The target is the sulfur carrier subunit of molybdopterin synthase from Gammaproteobacteria: MIKVLFFARVRDQVGCNELEVELPDTVSNVGAFTDLLKSRNQACRDALSNPNILVAVNQEMASSQTTVEDGDEIAYFPPVTGG

The starting antibody Fv, with VH and VL each numbered sequentially: VH: EVQLVESGGGLVQPGGSLRLSCAASGFTIDGKLMNWVRQAPGKGLEWVGEIGSKANGYTTHYAESVKGRFTISRDDSKNSLYLQMNSLKTEDTAVYYCARLGGYDGTDDQDDDDSAPWGQGTTVTVSS VL: DIVMTQTPLSLSVTPGQPASISCKSSQSLWELLRWSELNWVLQKPGQSPQRLIYEIGNRSSGVPDRFSGSGSGTDFTLKISRVEAEDVGVYYCMQDFTDYTFGQGTKLEIK

Backbone model:
């Protein structure tokens, strides 16, 4: 299971704070996992299609090529704005 | 005008049950994460739980103090949020608010929409 | 579980003077987010709560610019540059990073 977290505007757009998602054997990196989320519902597709959305795996900044493994925590959030 | 209105509070004995309702107007709850928060007499605010959108399977999360006893539900077609409270205890005595705690329109402060509305609250008293 | 600790718990201020309320979390959240999930809520006497500040320093619609929020790491501050009579009430910080947690509240009164 992957723990998925949504923060700030992404959380509001998705309409959910966190999800638990099974990791298929065919999904091994952030890019493929994000595509999996987009295919599951329209709210995720709309929110996560923004190219400015950042991703972290286990609290470290990630790219689409970053490896994902069962038990990982993957967070989606917008760039930090000045407060 | 954006508004949330709670109802269904009252006096109930320990071990009893009560169902609270929250009606939204001026905005739609469909697609939005919604919350219940409570405030015991003379005490601070305590989060009770949340319910996610239909698209995310109405996922719910609860504070440990109410887990297993309280159930949050929603009816997006009626623009309404519900809190079913079972096995009530005296420490559940509080004013109960529905709210959109983390509402965020994602632009700036100009929207003037109340993106994080709170209801006026409904009082639940659990007493012998 | 994250604990949010506010200081002071009670504050009495002469009208026109500044006020400052501190909120500290029991643990530092993500470096990437810098606690962008910190909010301030005001409950005026006899009223329901209302959000003042979201994402550390962003004022909600209709909130006067005398209110400002700041902070990072585990330490956050709400400031009122000039307290007015309408500012009386209880101020709560709230984090919504992992779950929702309120501070104990700070009661602001006019001296």
């Amino acid at each position: 299971m992957i723990k998925v977290l949504f923060f700030a505007r992404v959380r509001d757009q998705v309409g959910c704070n966190e999800l638990e998602v099974e990791l298929p054997d065919t999904v091994s990196n952030v890019g493929a996992f994000t595509d999996l989320l987009k295919s599951r519902n329209q709210a995720c597709r709309d929110a996560l299609s923004n190219p400015n959305i950042l991703v972290a795996v286990n609290q470290e900044m990630a790219s689409s090529q970053t490896t994902v493994e069962d038990g990982d925590e993957i967070a989606y959030f917008p760039p930090v704005t000045g407060g | 005008e954006v508004q949330l209105v709670e109802s269904g509070g009252g006096l109930v004995q320990p071990g009893g049950s009560l169902r609270l309702s929250c009606a939204a107007s001026g905005f739609t709850i469909d697609g939005k994460l919604m919350n219940w928060v409570r405030q015991a007499p003379g005490k601070g605010l305590e989060w009770v739980g949340e319910i996610g959108s239909k698209a995310n399977g109405y996922t719910t999360h609860y504070a440990e103090s109410v887990k297993g006893r309280f159930t949050i539900s929603r009816d997006d077609s009626k623009n309404s949020l519900y809190l079913q409270m079972n096995s009530l205890k005296t420490e559940d005595t509080a004013v109960y608010y529905c709210a959109r705690l983390g509402g965020y329109d994602g632009t700036d402060d100009q929207d003037d929409d109340d993106s994080a509305p709170w209801g006026q609250g409904t009082t639940v008293t659990v007493s012998s | 579980d994250i604990v949010m600790t506010q200081t002071p718990l009670s504050l009495s201020v002469t009208p026109g003077q500044p006020a400052s309320i501190s909120c500290k979390s029991s643990q530092s959240l993500w470096e990437l987010l810098r606690w962008s999930e910190l909010n301030w809520v005001l409950q005026k006497p006899g009223q329901s709560p209302q959000r003042l500040i979201y994402e550390i320093g962003n004022r909600s619609s209709g909130v006067p610019d005398r209110f400002s929020g700041s902070g990072s790491g585990t330490d956050f501050t709400l400031k009122i540059s000039r307290v007015e009579a309408e500012d009386v009430g209880v101020y709560y910080c709230m984090q919504d990073f992992t779950d929702y947690t309120f501070g104990q509240g700070t009661k602001l009164e006019i001296k």

Every structure and outcome here comes from computational prediction and an assessment of the modelled interface, not from measurement.

Up, down or flat: where does VH L33D take binding? Down, and far down, in the prediction. VH Leu33, in CDR-H1, lies against the target's Arg11 and Gly15, and with aspartate in its place the model cannot settle on a reliable complex. An acid near an arginine may sound attractive, but a carboxylate is costly to strip of water, and this spot probably needs leucine's nonpolar surface. The starting design remains the running best.

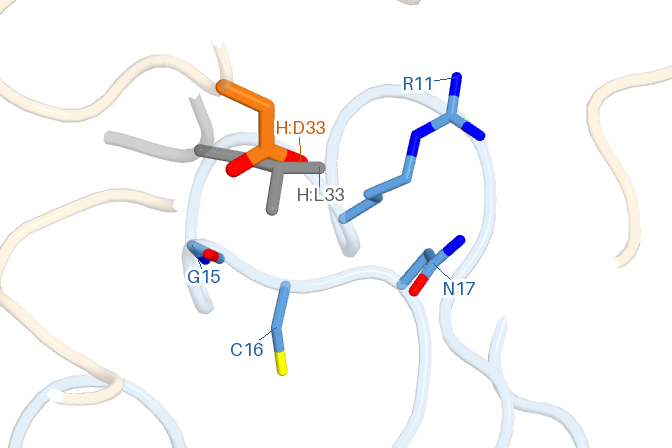
VH L33D beside target Arg11, Gly15, Cys16 and Asn17, with the old side chain in gray, the new one in orange and target residues in blue. Only one of the repeated predictions is pictured each time, with dashes for its possible hydrogen bonds; the discussion ignores those that don't recur across predictions.

Does VL T98R help or harm binding? It is predicted to help. VL Thr98, in CDR-L3, only grazes the target's Asn17, whereas the longer arginine reaches the target's Glu73 and forms a salt bridge. It also comes close to a like charge, the target's Lys3, but the favorable pairing apparently outweighs that repulsion. This variant becomes the running best.

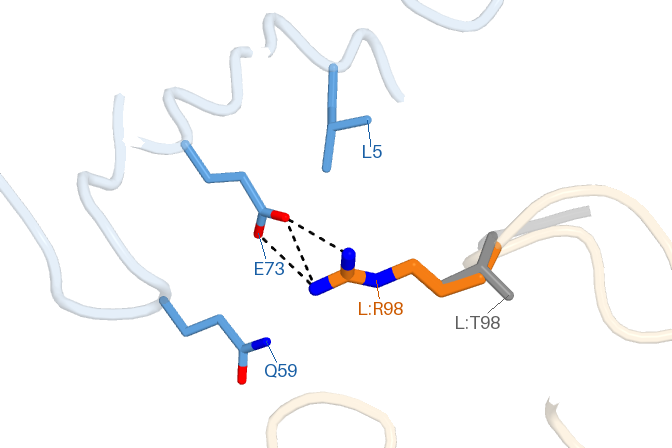
VL T98R with target Leu5, Gln59 and Glu73.

Suppose we add VL L32P. What happens to binding? Little change is predicted. At this stage VL Leu32, in CDR-L1, has no consistent contact with the target, and proline merely brushes the target's Gln59. Proline restricts the backbone, and the loop seems to accept that restriction without profiting from it. The running best keeps leucine.

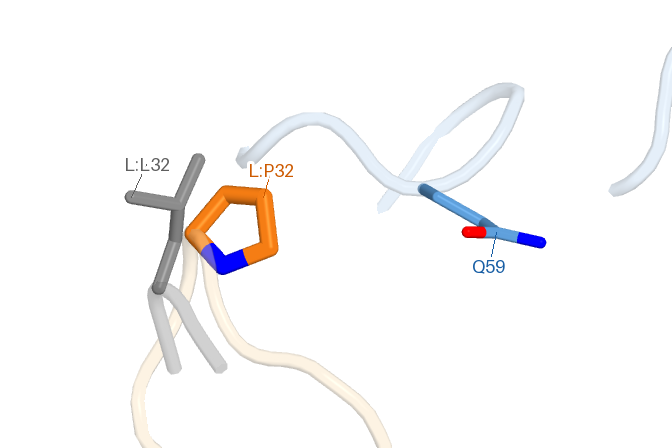
VL L32P with target Gln59.

Now judge VL L33A: does binding drop? No, predicted binding climbs. VL Leu33, in CDR-L1, touches the target's Met61 and Phe77, and alanine keeps only Phe77. Other contacts appear, however: VL Leu32 meets target Phe77, VL Trp35 meets target Thr81, and VL Asp96 settles against target Arg11. The smaller side chain may let its neighbors sit differently on the target. VL L33A joins VL T98R in the running best.

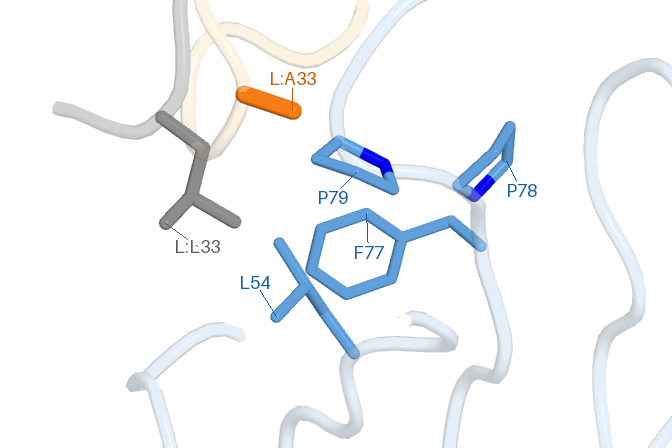
VL L33A, with the old binder laid onto the new pose, near target Leu54, Phe77, Pro78 and Pro79.

Is VH T59K an upgrade or a downgrade? A downgrade, as modelled. VH Thr59, in CDR-H2, skims the target's Cys16, Glu18 and Leu19. Lysine makes a salt bridge with that glutamate, VH His61 gains a hydrogen bond to it, and contacts form at target Gly15. But VH Leu33 and VH Glu50, which rest against target Asn17 in the running best, lose that packing, and VH Ala55 loses its backbone hydrogen bond to target Asn41. The new charge pair seems to cost more in surrounding fit than it brings, and threonine stays.

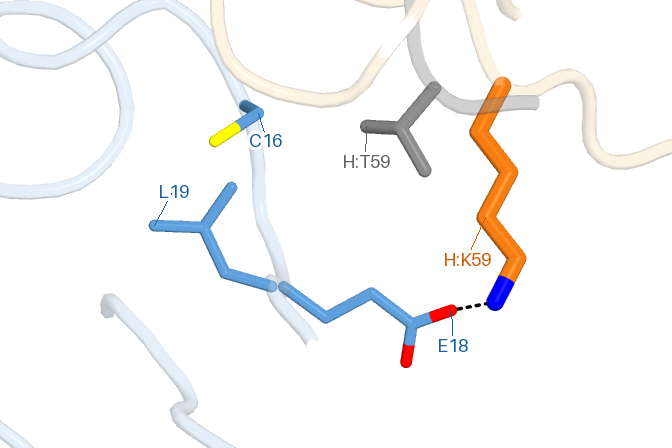
VH T59K with target Cys16, Glu18 and Leu19.

Does VL E37Q send binding up or down, or leave it flat? Flat, by the prediction. VL Glu37, in CDR-L1, contacts the target's Phe7, hydrogen-bonds to the backbone of its Ala8 and forms a salt bridge with its Arg11. Glutamine retains only the Phe7 contact, and packing also lapses between VL Trp35 and target Thr81 and between VL Asp96 and target Arg11. The contacts do not explain why these losses matter so little. The substitution is not carried forward.

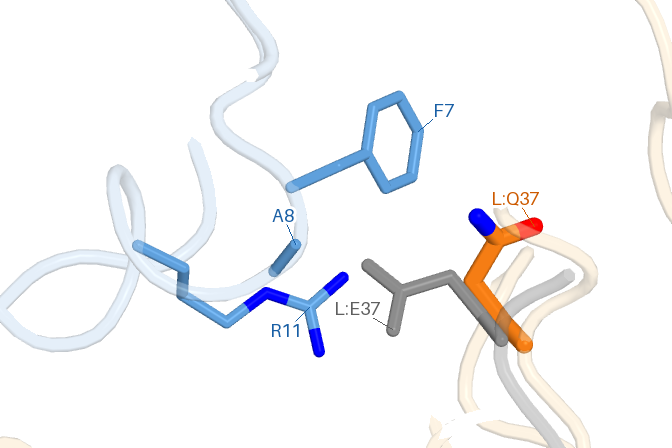
VL E37Q with target Phe7, Ala8 and Arg11.

Tell me plainly, does VH S53I help or harm? It harms predicted binding severely. VH Ser53, in CDR-H2, sits against the target's Gly15, close enough for their backbones to hydrogen-bond. Isoleucine still touches the glycine, as VH Leu33 now does too, but the backbone bond is gone, and VH Leu33 and VH Glu50 both lose hold of target Asn17. A bulky, branched side chain probably prevents the loops from approaching as they did. Serine stays.

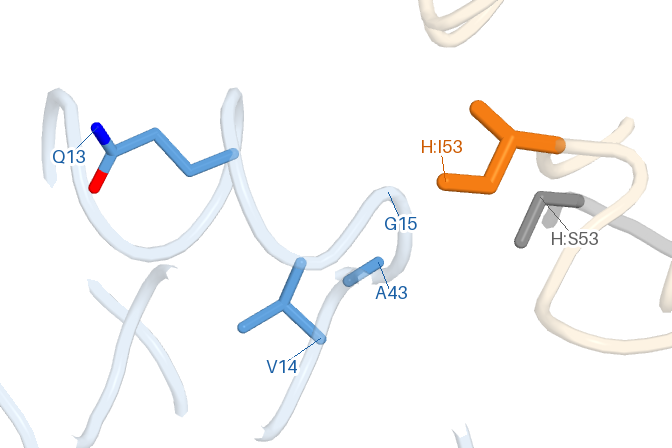
VH S53I with target Gln13, Val14, Gly15 and Ala43.

Imagine introducing VL I56D. What becomes of binding? It is expected to improve. Neither isoleucine nor aspartate at this CDR-L2 position keeps a steady contact with the target, so the effect looks indirect. Next door, VL Glu55 gains a salt bridge with target Arg11, while VH Leu33 gains contact with target Gly15. Extra negative charge may favor the arginine's approach, or the loop may simply settle differently. The running best now carries VL T98R, L33A and I56D.

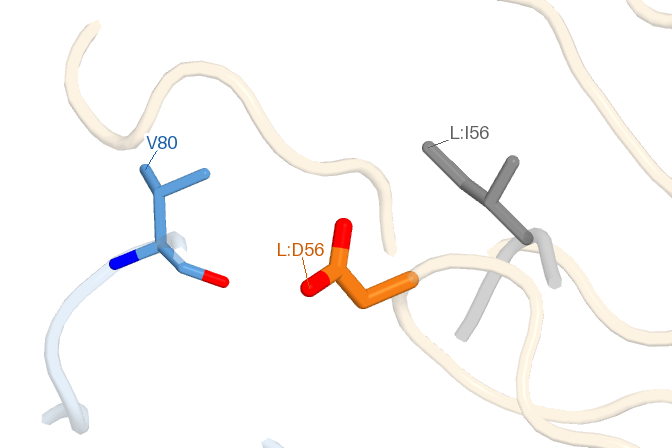
VL I56D with target Val80.

What is your verdict on VL F97N: does binding drop? Yes, it drops in the model. VL Phe97, in CDR-L3, leans on the target's Phe7. Asparagine still reaches that ring, but a small polar amide is probably a poorer partner for it than another aromatic ring. VH Leu33 also loses its contact with target Gly15. The running best retains phenylalanine.

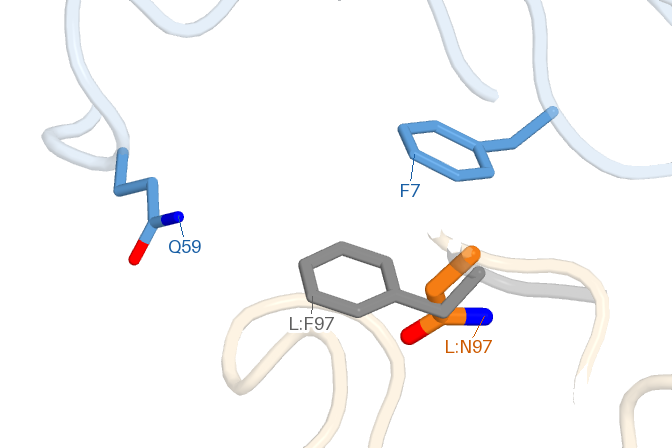
VL F97N with target Phe7 and Gln59.

Would you call VL W30E an upgrade or a downgrade? The prediction calls it a downgrade. VL Trp30, in CDR-L1, covers a hydrophobic patch made of the target's Phe7, Ala56, Ala75 and Phe77, and glutamate finds no lasting contact there. VL Glu31 picks up the two phenylalanines and VL Trp35 reaches target Pro79, but these seem inadequate replacements for the broad face of an indole ring. Tryptophan stays.

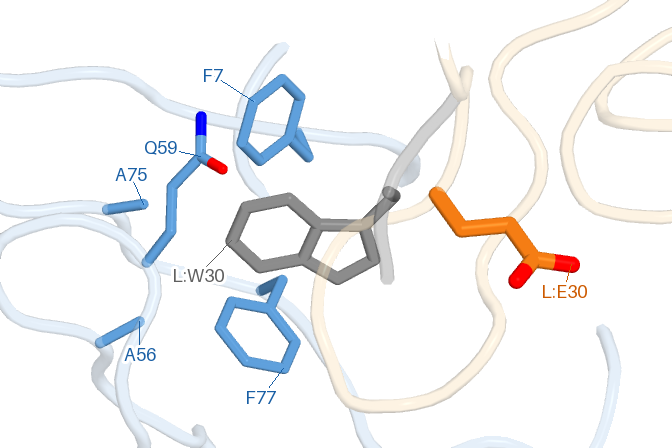
VL W30E with target Phe7, Ala56, Gln59, Ala75 and Phe77.

Which way does binding go with VH R100N: up, down or flat? Down, as computed. VH Arg100, in CDR-H3, forms a salt bridge with the target's Asp12. Asparagine, shorter and neutral, hardly reaches that aspartate, so the loss of charge and length is the likely cause. The running best is unchanged.

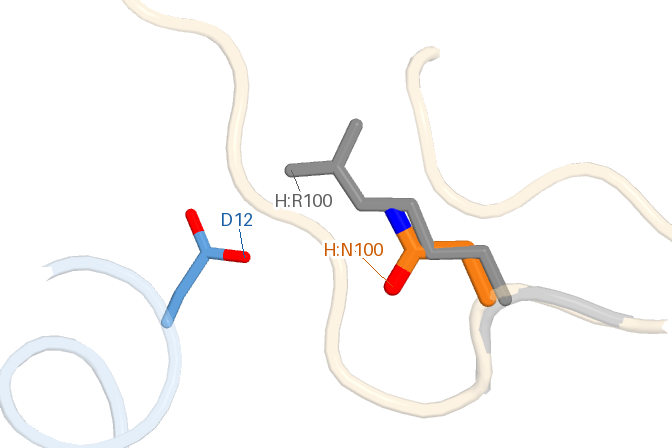
VH R100N with target Asp12.

Is VH L33Y a help or a harm? It does great harm in the prediction. In the running best, VH Leu33 nestles among the target's Arg11, Gly15, Cys16 and Asn17, and with tyrosine no trustworthy binding arrangement emerges. The ring is plausibly too large for the space. Since the small, charged aspartate also fares badly, the site appears to select for both moderate size and nonpolar character. Leucine stays.

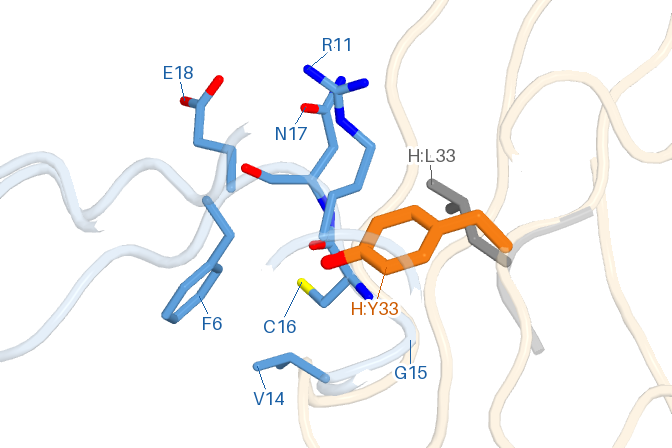
VH L33Y, laid onto the earlier design's pose, among target Phe6, Arg11 and Val14 through Glu18.

Suppose we make VL R34A. How does binding respond? With hardly any predicted change. VL Arg34, in CDR-L1, makes only glancing contact with the target's Val80, and alanine has no regular partner. VL Trp30 slips off target Ala56, at no evident cost. The arginine seems to contribute little, but removing it gains nothing, so the running best keeps it.

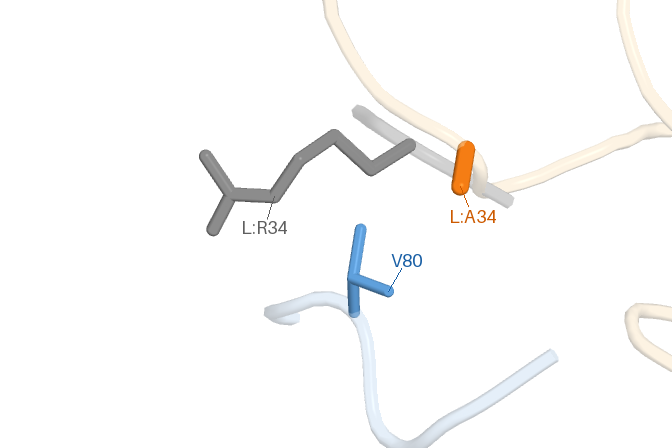
VL R34A with target Val80.

Weigh up VH S53T: does binding fall? Yes, modelled binding falls steeply. Threonine preserves serine's packing and backbone hydrogen bond with target Gly15, and both it and VH Asn56 add hydrogen bonds to that glycine's backbone. Yet VH Leu33 and VH Glu50 no longer lie against target Asn17, and VH Tyr104 loses its backbone hydrogen bond to target Asp12. Threonine and isoleucine both branch at the beta carbon and both disturb the Asn17 packing, which suggests that even one extra methyl group is hard to accommodate here. Serine is retained.

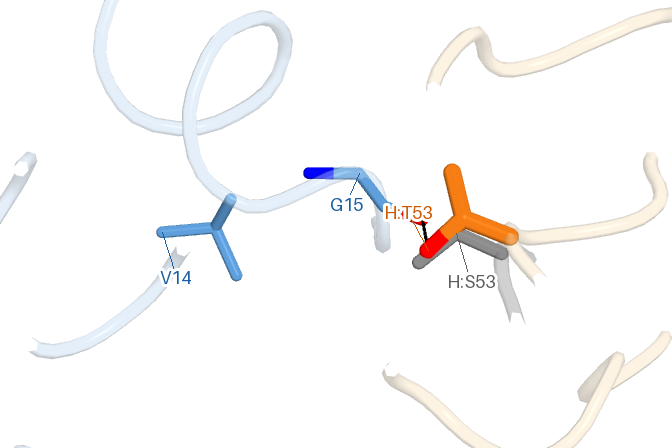
VH S53T with target Val14 and Gly15.

Upgrade or downgrade: which is VL R98Y? A predicted downgrade. Tyrosine trades the arginine's salt bridge with target Glu73 for contact with target Leu5. VL Asp56 gains a hydrogen bond to target Thr81, but VH Leu33 leaves target Gly15, VL Trp30 leaves target Phe77, and VL Glu37 loses its salt bridge with target Arg11. Arginine outranks both threonine and tyrosine here, which points to the value of its charge pair, and it stays.

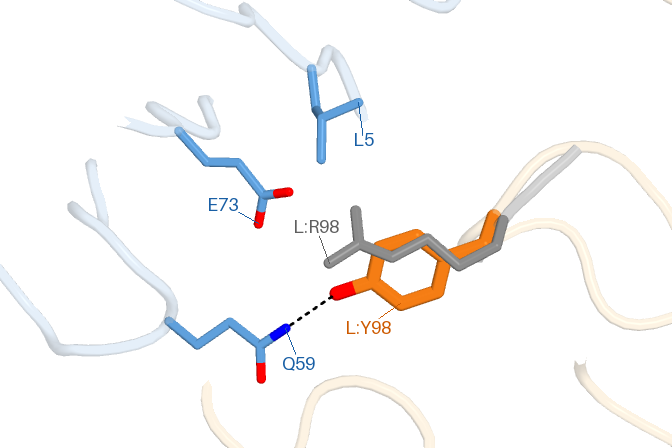
VL R98Y with target Leu5, Gln59 and Glu73.

With VL A33L, which restores the starting residue, is binding up, down or flat? The prediction is flat. Leucine keeps alanine's contact with target Phe77 and adds target Phe7, while VH Leu33 loses target Cys16. Alanine's earlier advantage does not show in this background, so it may depend on the rest of the design, and we cannot conclude that leucine is simply too big. The running best keeps alanine.

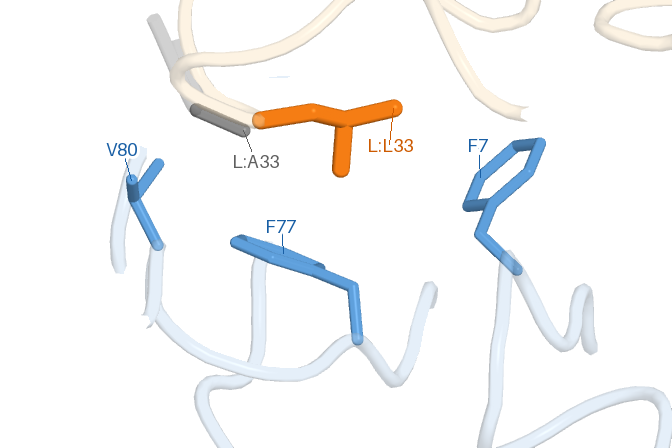
VL A33L with target Phe7, Phe77 and Val80.

Does VL R34K help binding or harm it? Neither, really, according to the model. Lysine preserves the positive charge but gives up arginine's faint touch on target Val80. With alanine similarly uneventful, this side chain looks peripheral to the interface. The substitution is left out.

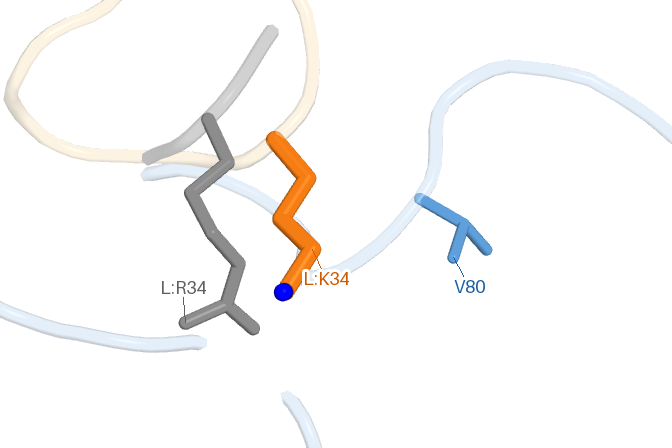
VL R34K with target Val80.

The best design overall carries VL L33A, I56D and T98R. It ranks far above the start in predicted binding, and its interface is modelled with confidence.

Its sequence is: VH: EVQLVESGGGLVQPGGSLRLSCAASGFTIDGKLMNWVRQAPGKGLEWVGEIGSKANGYTTHYAESVKGRFTISRDDSKNSLYLQMNSLKTEDTAVYYCARLGGYDGTDDQDDDDSAPWGQGTTVTVSS VL: DIVMTQTPLSLSVTPGQPASISCKSSQSLWELARWSELNWVLQKPGQSPQRLIYEDGNRSSGVPDRFSGSGSGTDFTLKISRVEAEDVGVYYCMQDFRDYTFGQGTKLEIK

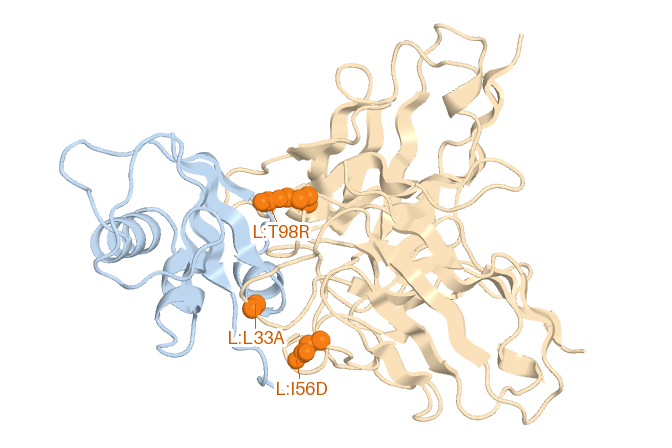
The whole final complex, with the target in pale blue, the binder in pale orange and the side chains that differ from the start as orange spheres.

So what does this target want from a binder? Along its loop from Gly15 to Asn17, the predictions favor a close fit: a medium-sized nonpolar leucine at VH 33 and a small, unbranched serine at VH 53. On its hydrophobic surface around Phe7 and Phe77, they favor aromatic rings at VL Trp30 and VL Phe97, joined in the model by VL Trp35, which no variant tests. They also favor complementary charges, with VH Arg100 facing target Asp12 and VL Arg98 facing target Glu73. Acidic VL residues surround target Arg11, although the charge of VL Glu37 appears dispensable, and aspartate at VL 56 seems to help indirectly.

There is latitude at VL 32, VL 34 and, in the final background, VL 33. The predictions argue against an acid or a large ring at VH 33, beta branching at VH 53, polar replacements for the tested aromatics, and removal of either salt-bridging arginine. They also disfavor a new salt bridge or hydrogen bond, such as those that come with VH Lys59 or VH Thr53, when the surrounding fit is lost in exchange.